Student: How does an antibody grip a helical surface where a few greasy side chains lie among acids, bases and histidines? That is the problem posed by this site on a bacterial aldolase.

The target sequence: MTGFKGSYSGKTLANRGKGEERRFEMEQEIRFKAESRRSRMLGRWLAGKFKMSADEAEAYEMQVLHADLHRPGAEDVIDKVMHDIKARHAKITEKEVRKELEHLYAVAYEQITNENKKKKA

The starting antibody Fv: VH: QVQLVQSGGEVKKPGASVKVSCKASGYSFKFSFISWVRQAPGQGLEWMGWILPLLPMKKYAQKVQGRVSMTIDTHTSTANMELRSLRSDDTAVYYCAKRYLKPRYFVPDPGDSVWGQGTTVTVSS VL: DVVMTQSPLSLPVTLGQPASISCRSSQSPLGWFPIEILSWFQQRPGQSPRRLIYKLDERASGVPDRFSGSGSGTDFTLKISRVEAEDVGVYYCMQDNFLGSTFGGGTKVEIK

Predicted complex (target, then binder):
């Protein structure tokens, strides 16, 4: 069971009971957290490729996260990191970035859902 | 209708602390990017920090690092900024501001940013 | 730290005429990504500030289309195509690299 149990089936019926409203909000919180973590992890992955120091890497992670916070989807993040790749003359393609983003989302989503279970326990 | 309502003005002595609160109504605070900005009399705007309740994450301006604490109570939809070890040059109007983040399926964005009415803090010996 | 320098400090304008406000950063903002580097704010007399422009050139919700932002590198401009009486106030640029934000010193717009 991945993280989207029933979420799409319930979204258009927002006037249902409070239990369904709460579940929908919770699914959106998980998605938001997973996307945010994914963007930080992409920044860390690239900071390694760019051979950044620890302080530089942390700063870069925040810049990549910031690009993700303004619009829906991953396109702002991809635009940000592809610009940085070009500026540094790194040999990393957009296809590789998109593949890494998909992988990192799955990892982040699992991490977030496991953390939520511990909070309820 | 979206509002940020801040706590009332305060007069403090040097060395004291102040806590400014910012209460949201009409929307969920969880999906907001919250900033604190101050303005000394006759001066421009000065950024103090931001907080992201949902992640959670926060960042403070270097000038106030070590003296400021920012918190969010999502149950009461209240953001708090505490400034300690007050000095006379901390006299200012303190603003909270928020904007909705990213996801299209959240509550509709009431605007790109919403600002509180400001809280005047006067530090005098 | 990034320093944001605005000019002019005071801008007397004629109603119905264009106005232009400049902002310059001391260095290229970290991140090299337009959506995080520059915003413009308006503060009318006695009011809280409001965001006019974000991401360099995107108007915030409810902002009239007579306001436009532009720029590249370290040089940025806010333009008002046709000044109205309600445009009186102080205008601030702000860079935001998520590690910190810096406002410019402000430009006071007044009607002649």

Tutor: It has to cover the nonpolar patches while giving nearby charges a partner or access to water. Every structure and outcome here is computed, so the verdicts reflect predictions and not measured affinities. Antibody residues carry HC or LC for heavy or light chain, numbered sequentially along each; residues without a prefix are the target's.

At the start, HC L54, HC L55 and HC L101 gather around F32, while LC F98 lies against M62, L65, H66 and L69. HC K30 pairs with E29, and HC K102 with E35 and D68.

Student: What does LC G31D do in CDR-L1?

Tutor: Predicted binding is reduced. The glycine's backbone hydrogen-bonds to K80, whereas the aspartate finds no lasting partner, and LC L99 loses A59. An acid near a lysine sounds attractive, but the loop may need a backbone shape that glycine adopts more easily. We keep the starting design.

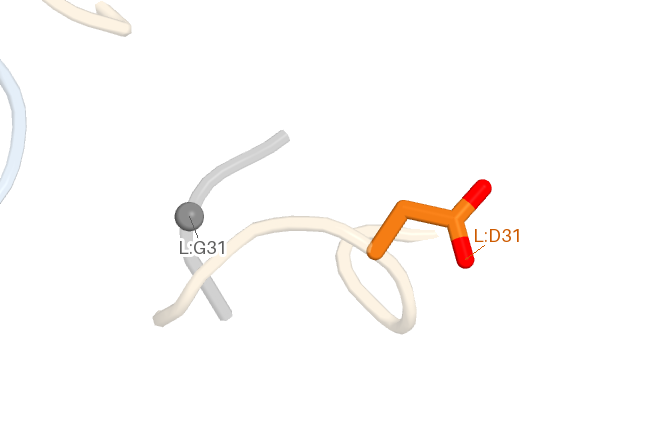
LC G31D, with the old binder overlaid on the new pose and no target residue near enough to draw; close-ups show old side chains in gray, new ones in orange and target residues in blue. Dashes in these pictures mark polar contacts in a single prediction; the text follows the consensus of the predictions, so the two can differ.

Student: And HC L55Y, in CDR-H2?

Tutor: That comes out far behind in the prediction. Leucine rests against F32 and S36; with tyrosine, no reliable pose emerges, so its contacts cannot be described. The ring may be too bulky for this spot. Leucine stays.

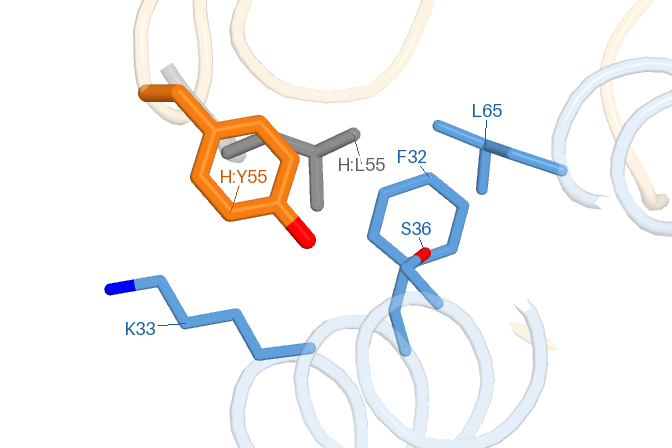
HC L55Y beside target F32, K33, S36 and L65.

Student: How about HC L54P + HC F106W?

Tutor: Predicted binding is essentially unchanged. Proline keeps F32 but gives up leucine's contacts with E29 and K33. In CDR-H3, tryptophan reaches Q28, where phenylalanine had no consistent contact, and HC Y100 picks up H70. Losses and gains may cancel, and neither swap is carried forward.

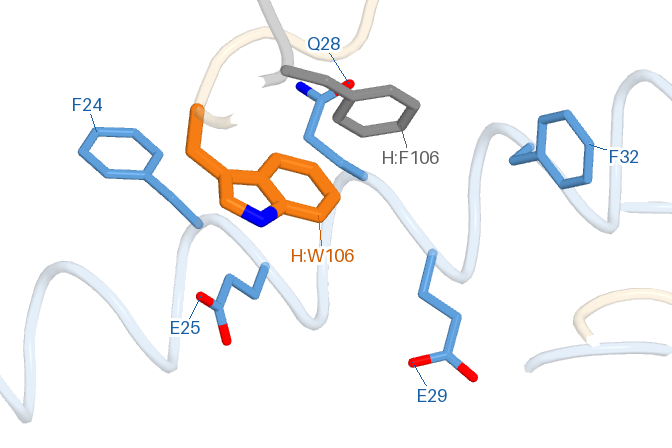
HC F106W near target F24, E25, Q28, E29 and F32.

Student: What happens with HC L101F + LC F33E?

Tutor: The predicted effect is negative. HC L101 lay against both F32 and L69, but phenylalanine only grazes H70. The CDR-L1 glutamate gains a hydrogen bond to H66, a contact its predecessor lacked. The pose moves, however, separating LC F98 from L65 and L69 and breaking the salt bridge between LC E58 and R71. One exposed hydrogen bond probably cannot repay all that, and the pair is dropped.

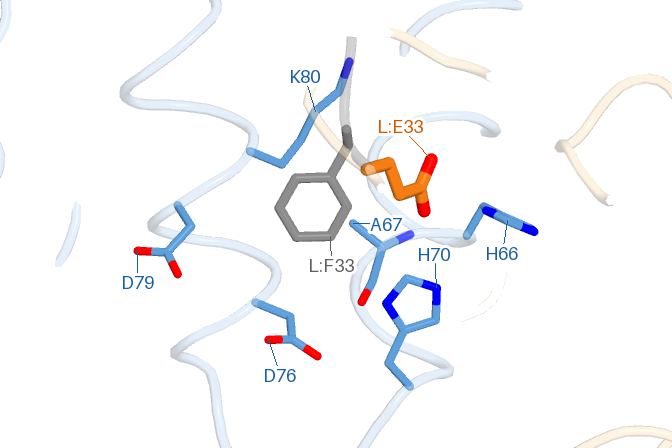
LC F33E with target H66, A67, H70, D76, D79 and K80.

Student: What about HC L52I, in CDR-H2?

Tutor: This mutant comes out ahead in the prediction. Both isomers only brush L69, and HC L55 actually loses S36, so the contacts do not explain the gain. Isoleucine branches closer to the backbone and might steady the loop. HC L52I becomes the current lead.

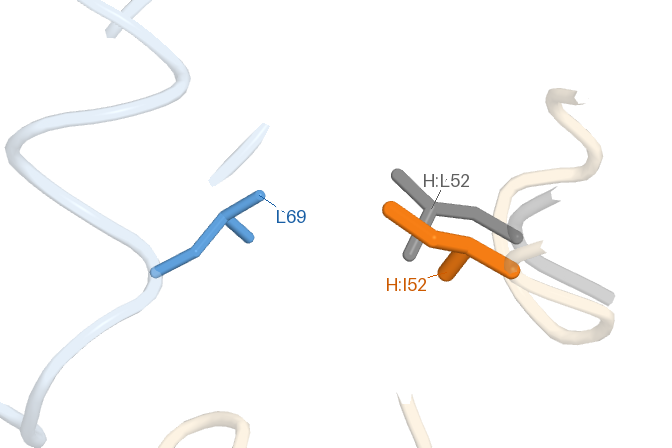
HC L52I next to target L69.

Student: On that background, what does HC L54F + HC L55F give?

Tutor: A large drop in predicted binding. HC F54 retains F32 and K33 but loses E29, while HC F55 trades F32 for S36. HC F106 gains Q28 and F32, and HC F31 loses Q28. Blame cannot be divided, but both mutants with a ring at HC 55 fare badly, suggesting that a smaller aliphatic side chain fits better. The current lead stands.

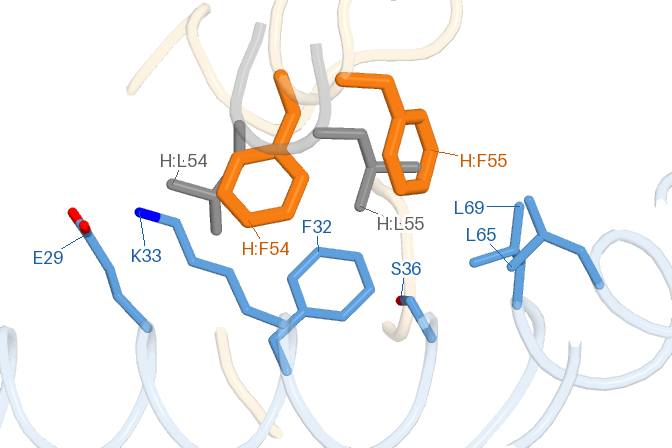
HC L54F + HC L55F among target E29, F32, K33, S36, L65 and L69.

Student: And LC Y54W + LC L99R?

Tutor: The pair falls behind in the prediction. The framework tryptophan reaches H70, where tyrosine had no regular contact. In CDR-L3, though, arginine abandons leucine's hold on A59 and M62. The binder shifts, with LC I37 leaving H66 and LC F98 leaving L65. A charge plausibly suits that nonpolar patch poorly, although neither swap is tested alone. Both are set aside.

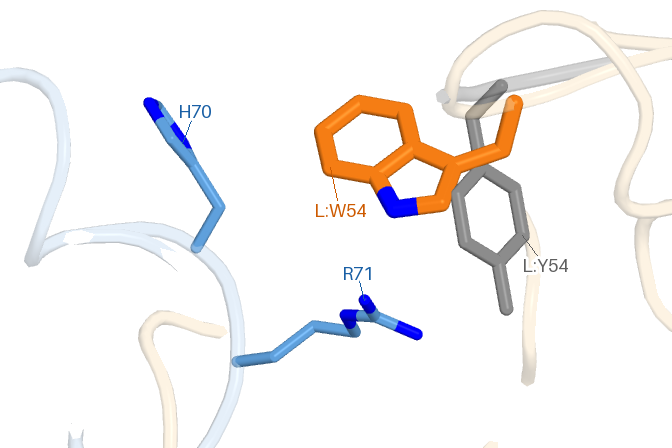
LC Y54W near target H70 and R71, with the old binder overlaid on the new pose.

Student: How does HC F31L + HC L101Q fare?

Tutor: The predicted effect is strongly negative. In CDR-H1, leucine touches the same Q28, E29 and F32 as phenylalanine does in the current lead. Glutamine, however, keeps neither of the contacts HC L101 makes with F32 and L69. The pose changes, and HC K102 loses F32 and its backbone hydrogen bond with L69. I suspect a polar amide is ill suited between two hydrophobic residues, though HC F31L may contribute. Neither is kept.

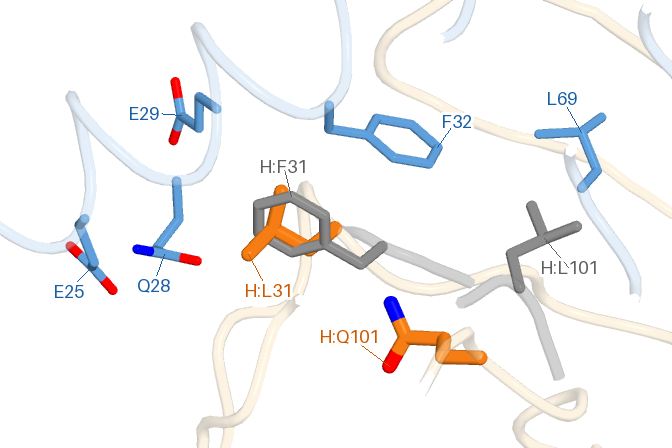
HC F31L + HC L101Q with target E25, Q28, E29, F32 and L69.

Student: What about HC L101M + HC V107M, both in CDR-H3?

Tutor: The prediction is about level. HC M101 holds F32 but not L69, and HC 107 has no persistent contact before or after. The pose adjusts, bringing LC E36 against H70. A flexible, nonpolar chain seems acceptable at HC 101, more so than a ring or an amide, though each comes with a second swap. The current lead stays.

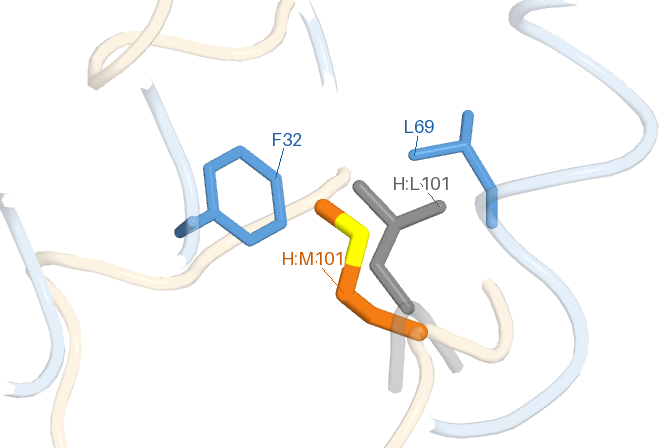
HC L101M beside target F32 and L69.

Student: And LC I37V + LC K55R?

Tutor: Predicted binding hardly moves. Valine still meets H66 from CDR-L1, and arginine preserves the CDR-L2 salt bridge to D76. The lysine's like-charge approach to R71 disappears, with no evident net benefit. Each replacement appears to do the same job as the original, and neither is adopted.

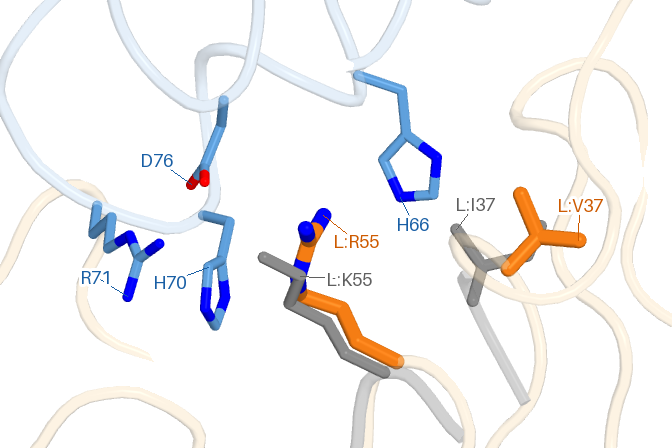
LC I37V + LC K55R with target H66, H70, R71 and D76.

Student: What does HC R99G do at the base of CDR-H3?

Tutor: It reduces predicted binding. In the current lead the arginine only skims H66, and glycine has no stable contact. Yet the pose shifts, and both HC F31 and HC K102 lose F32, although HC I52 gains it. The arginine may help position the loop, so it remains.

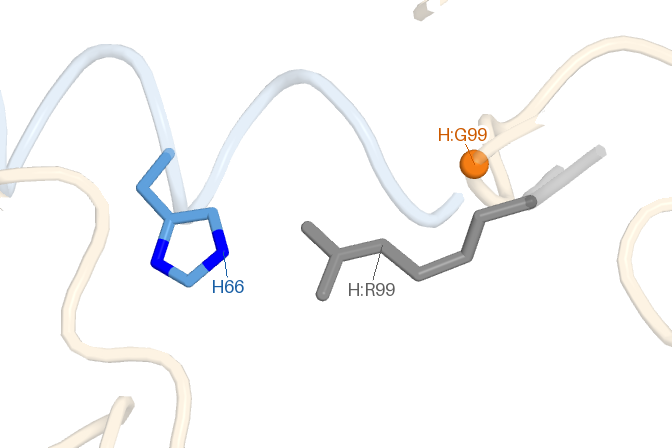
HC R99G near target H66.

Student: What about HC Y100P + HC Y105P in that loop?

Tutor: Predicted binding is improved. HC 100 goes from a glancing contact with L69 to one with H70. HC Y105 has no firm contact in the preceding lead, whereas proline settles against Q28. HC K102 adds H70 and a hydrogen bond to the D68 backbone, and HC S28 bonds to E25, although HC L101 leaves F32 and HC K102 packs less against D68. Proline restricts the backbone and may hold the loop in a useful shape, but neither swap can claim the credit alone. Both join HC L52I in the current lead.

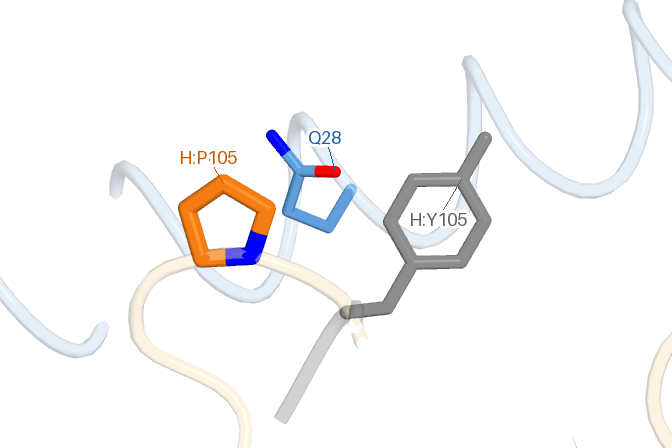
HC Y105P beside target Q28, with the old binder overlaid on the new pose.

Student: And HC P103G, between them?

Tutor: The predicted effect is roughly neutral. Proline leans on P72, while glycine just grazes Q28. HC R104 loses its hydrogen bond to Q28 and its contact with F32, but HC L101 regains F32. The loop seems to redistribute its contacts, so rigidity need not help at every position. We keep the proline.

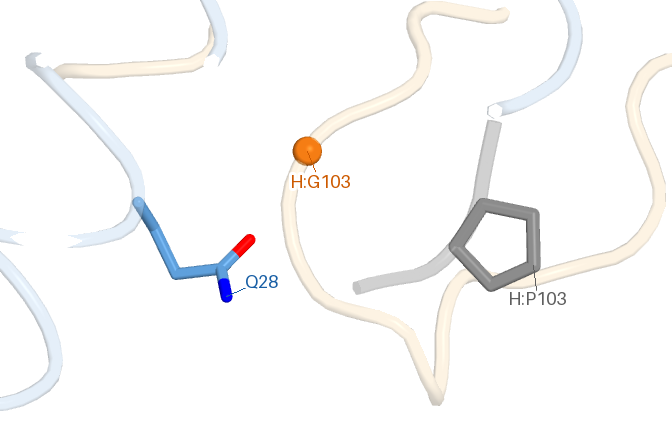
HC P103G near target Q28, with the old binder overlaid on the new pose.

Student: How does LC P29I + LC F98W turn out?

Tutor: Behind the current lead in the prediction. Neither residue at LC 29, in CDR-L1, engages the target. In CDR-L3, phenylalanine spans M62, L65, H66 and L69, while tryptophan meets only M62 and Q63, and neighboring LC L99 loses A59. The larger ring probably fits this patch less well, though removing the proline could also matter. The pair is discarded.

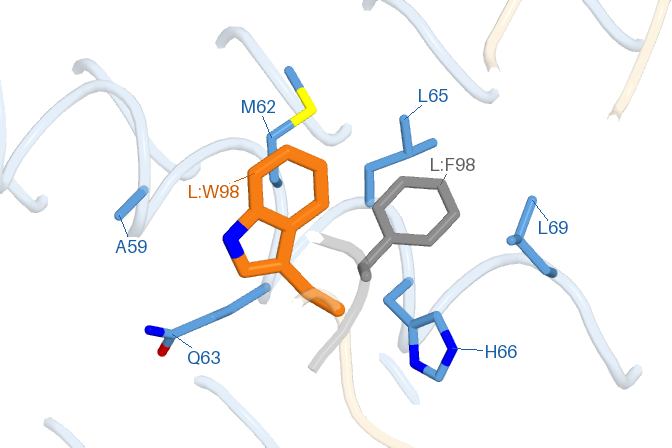
LC F98W with target A59, M62, Q63, L65, H66 and L69.

Student: What about HC R99K?

Tutor: The predicted effect is negative. Lysine, like arginine, only brushes H66. Elsewhere, HC K102 loses F32, and the hydrogen bonds from HC S28 to E25 and HC R104 to Q28 disappear. Since glycine also falls behind, I infer that arginine's shape or hydrogen bonding supports the loop in a way that charge alone cannot. Arginine is retained.

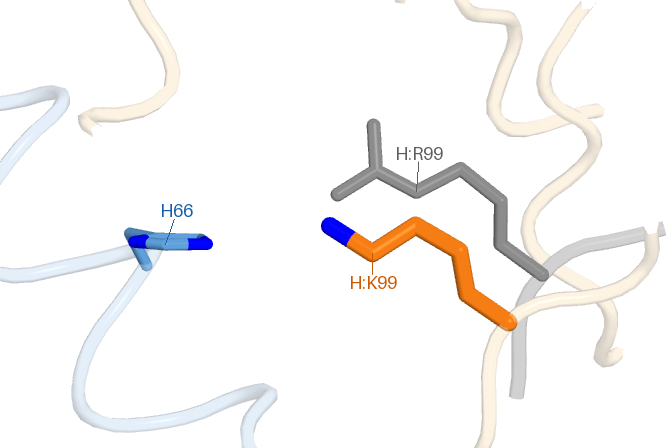
HC R99K near target H66.

Student: Which design is best overall?

Tutor: The one carrying HC L52I + HC Y100P + HC Y105P. It comes out far ahead of the start in the prediction, with a confidently modelled interface.

Its sequence: VH: QVQLVQSGGEVKKPGASVKVSCKASGYSFKFSFISWVRQAPGQGLEWMGWIIPLLPMKKYAQKVQGRVSMTIDTHTSTANMELRSLRSDDTAVYYCAKRPLKPRPFVPDPGDSVWGQGTTVTVSS VL: DVVMTQSPLSLPVTLGQPASISCRSSQSPLGWFPIEILSWFQQRPGQSPRRLIYKLDERASGVPDRFSGSGSGTDFTLKISRVEAEDVGVYYCMQDNFLGSTFGGGTKVEIK

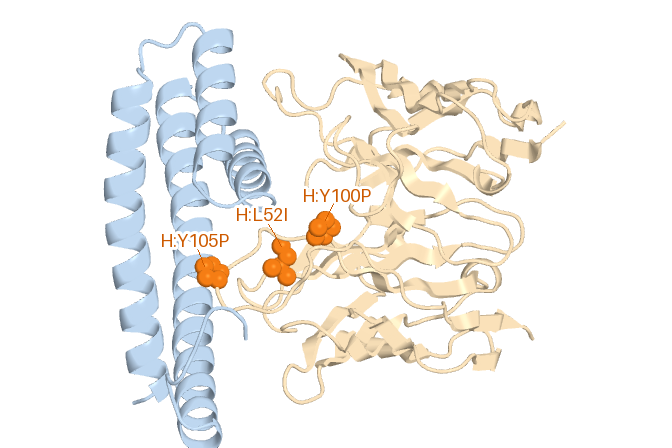
The whole final complex, with the target in pale blue, the binder in pale orange and side chains that differ from the start as orange spheres.

Student: So what does this target want from a binder?

Tutor: The predictions favor well-fitted nonpolar side chains over its hydrophobic patches. HC F31, HC L54 and HC L55 surround F32, and HC L101 covers L69. HC M57, LC F98 and LC L99 share the helix face running from A59 to L69.

Around these, the favored design places positive charges against acids: HC K30 with E29, HC K102 with E35 and D68, HC R104 with E35, and LC K55, where arginine also serves, with D76. The predictions also favor residues that may shape the loops, namely isoleucine at HC 52, arginine at HC 99, glycine at LC 31, and prolines together at HC 100 and HC 105.

They argue against rings at HC 55. More tentatively, because the evidence comes from paired swaps, they suggest avoiding an aromatic or polar residue at HC 101, a larger ring at LC 98, and a charge at LC 99.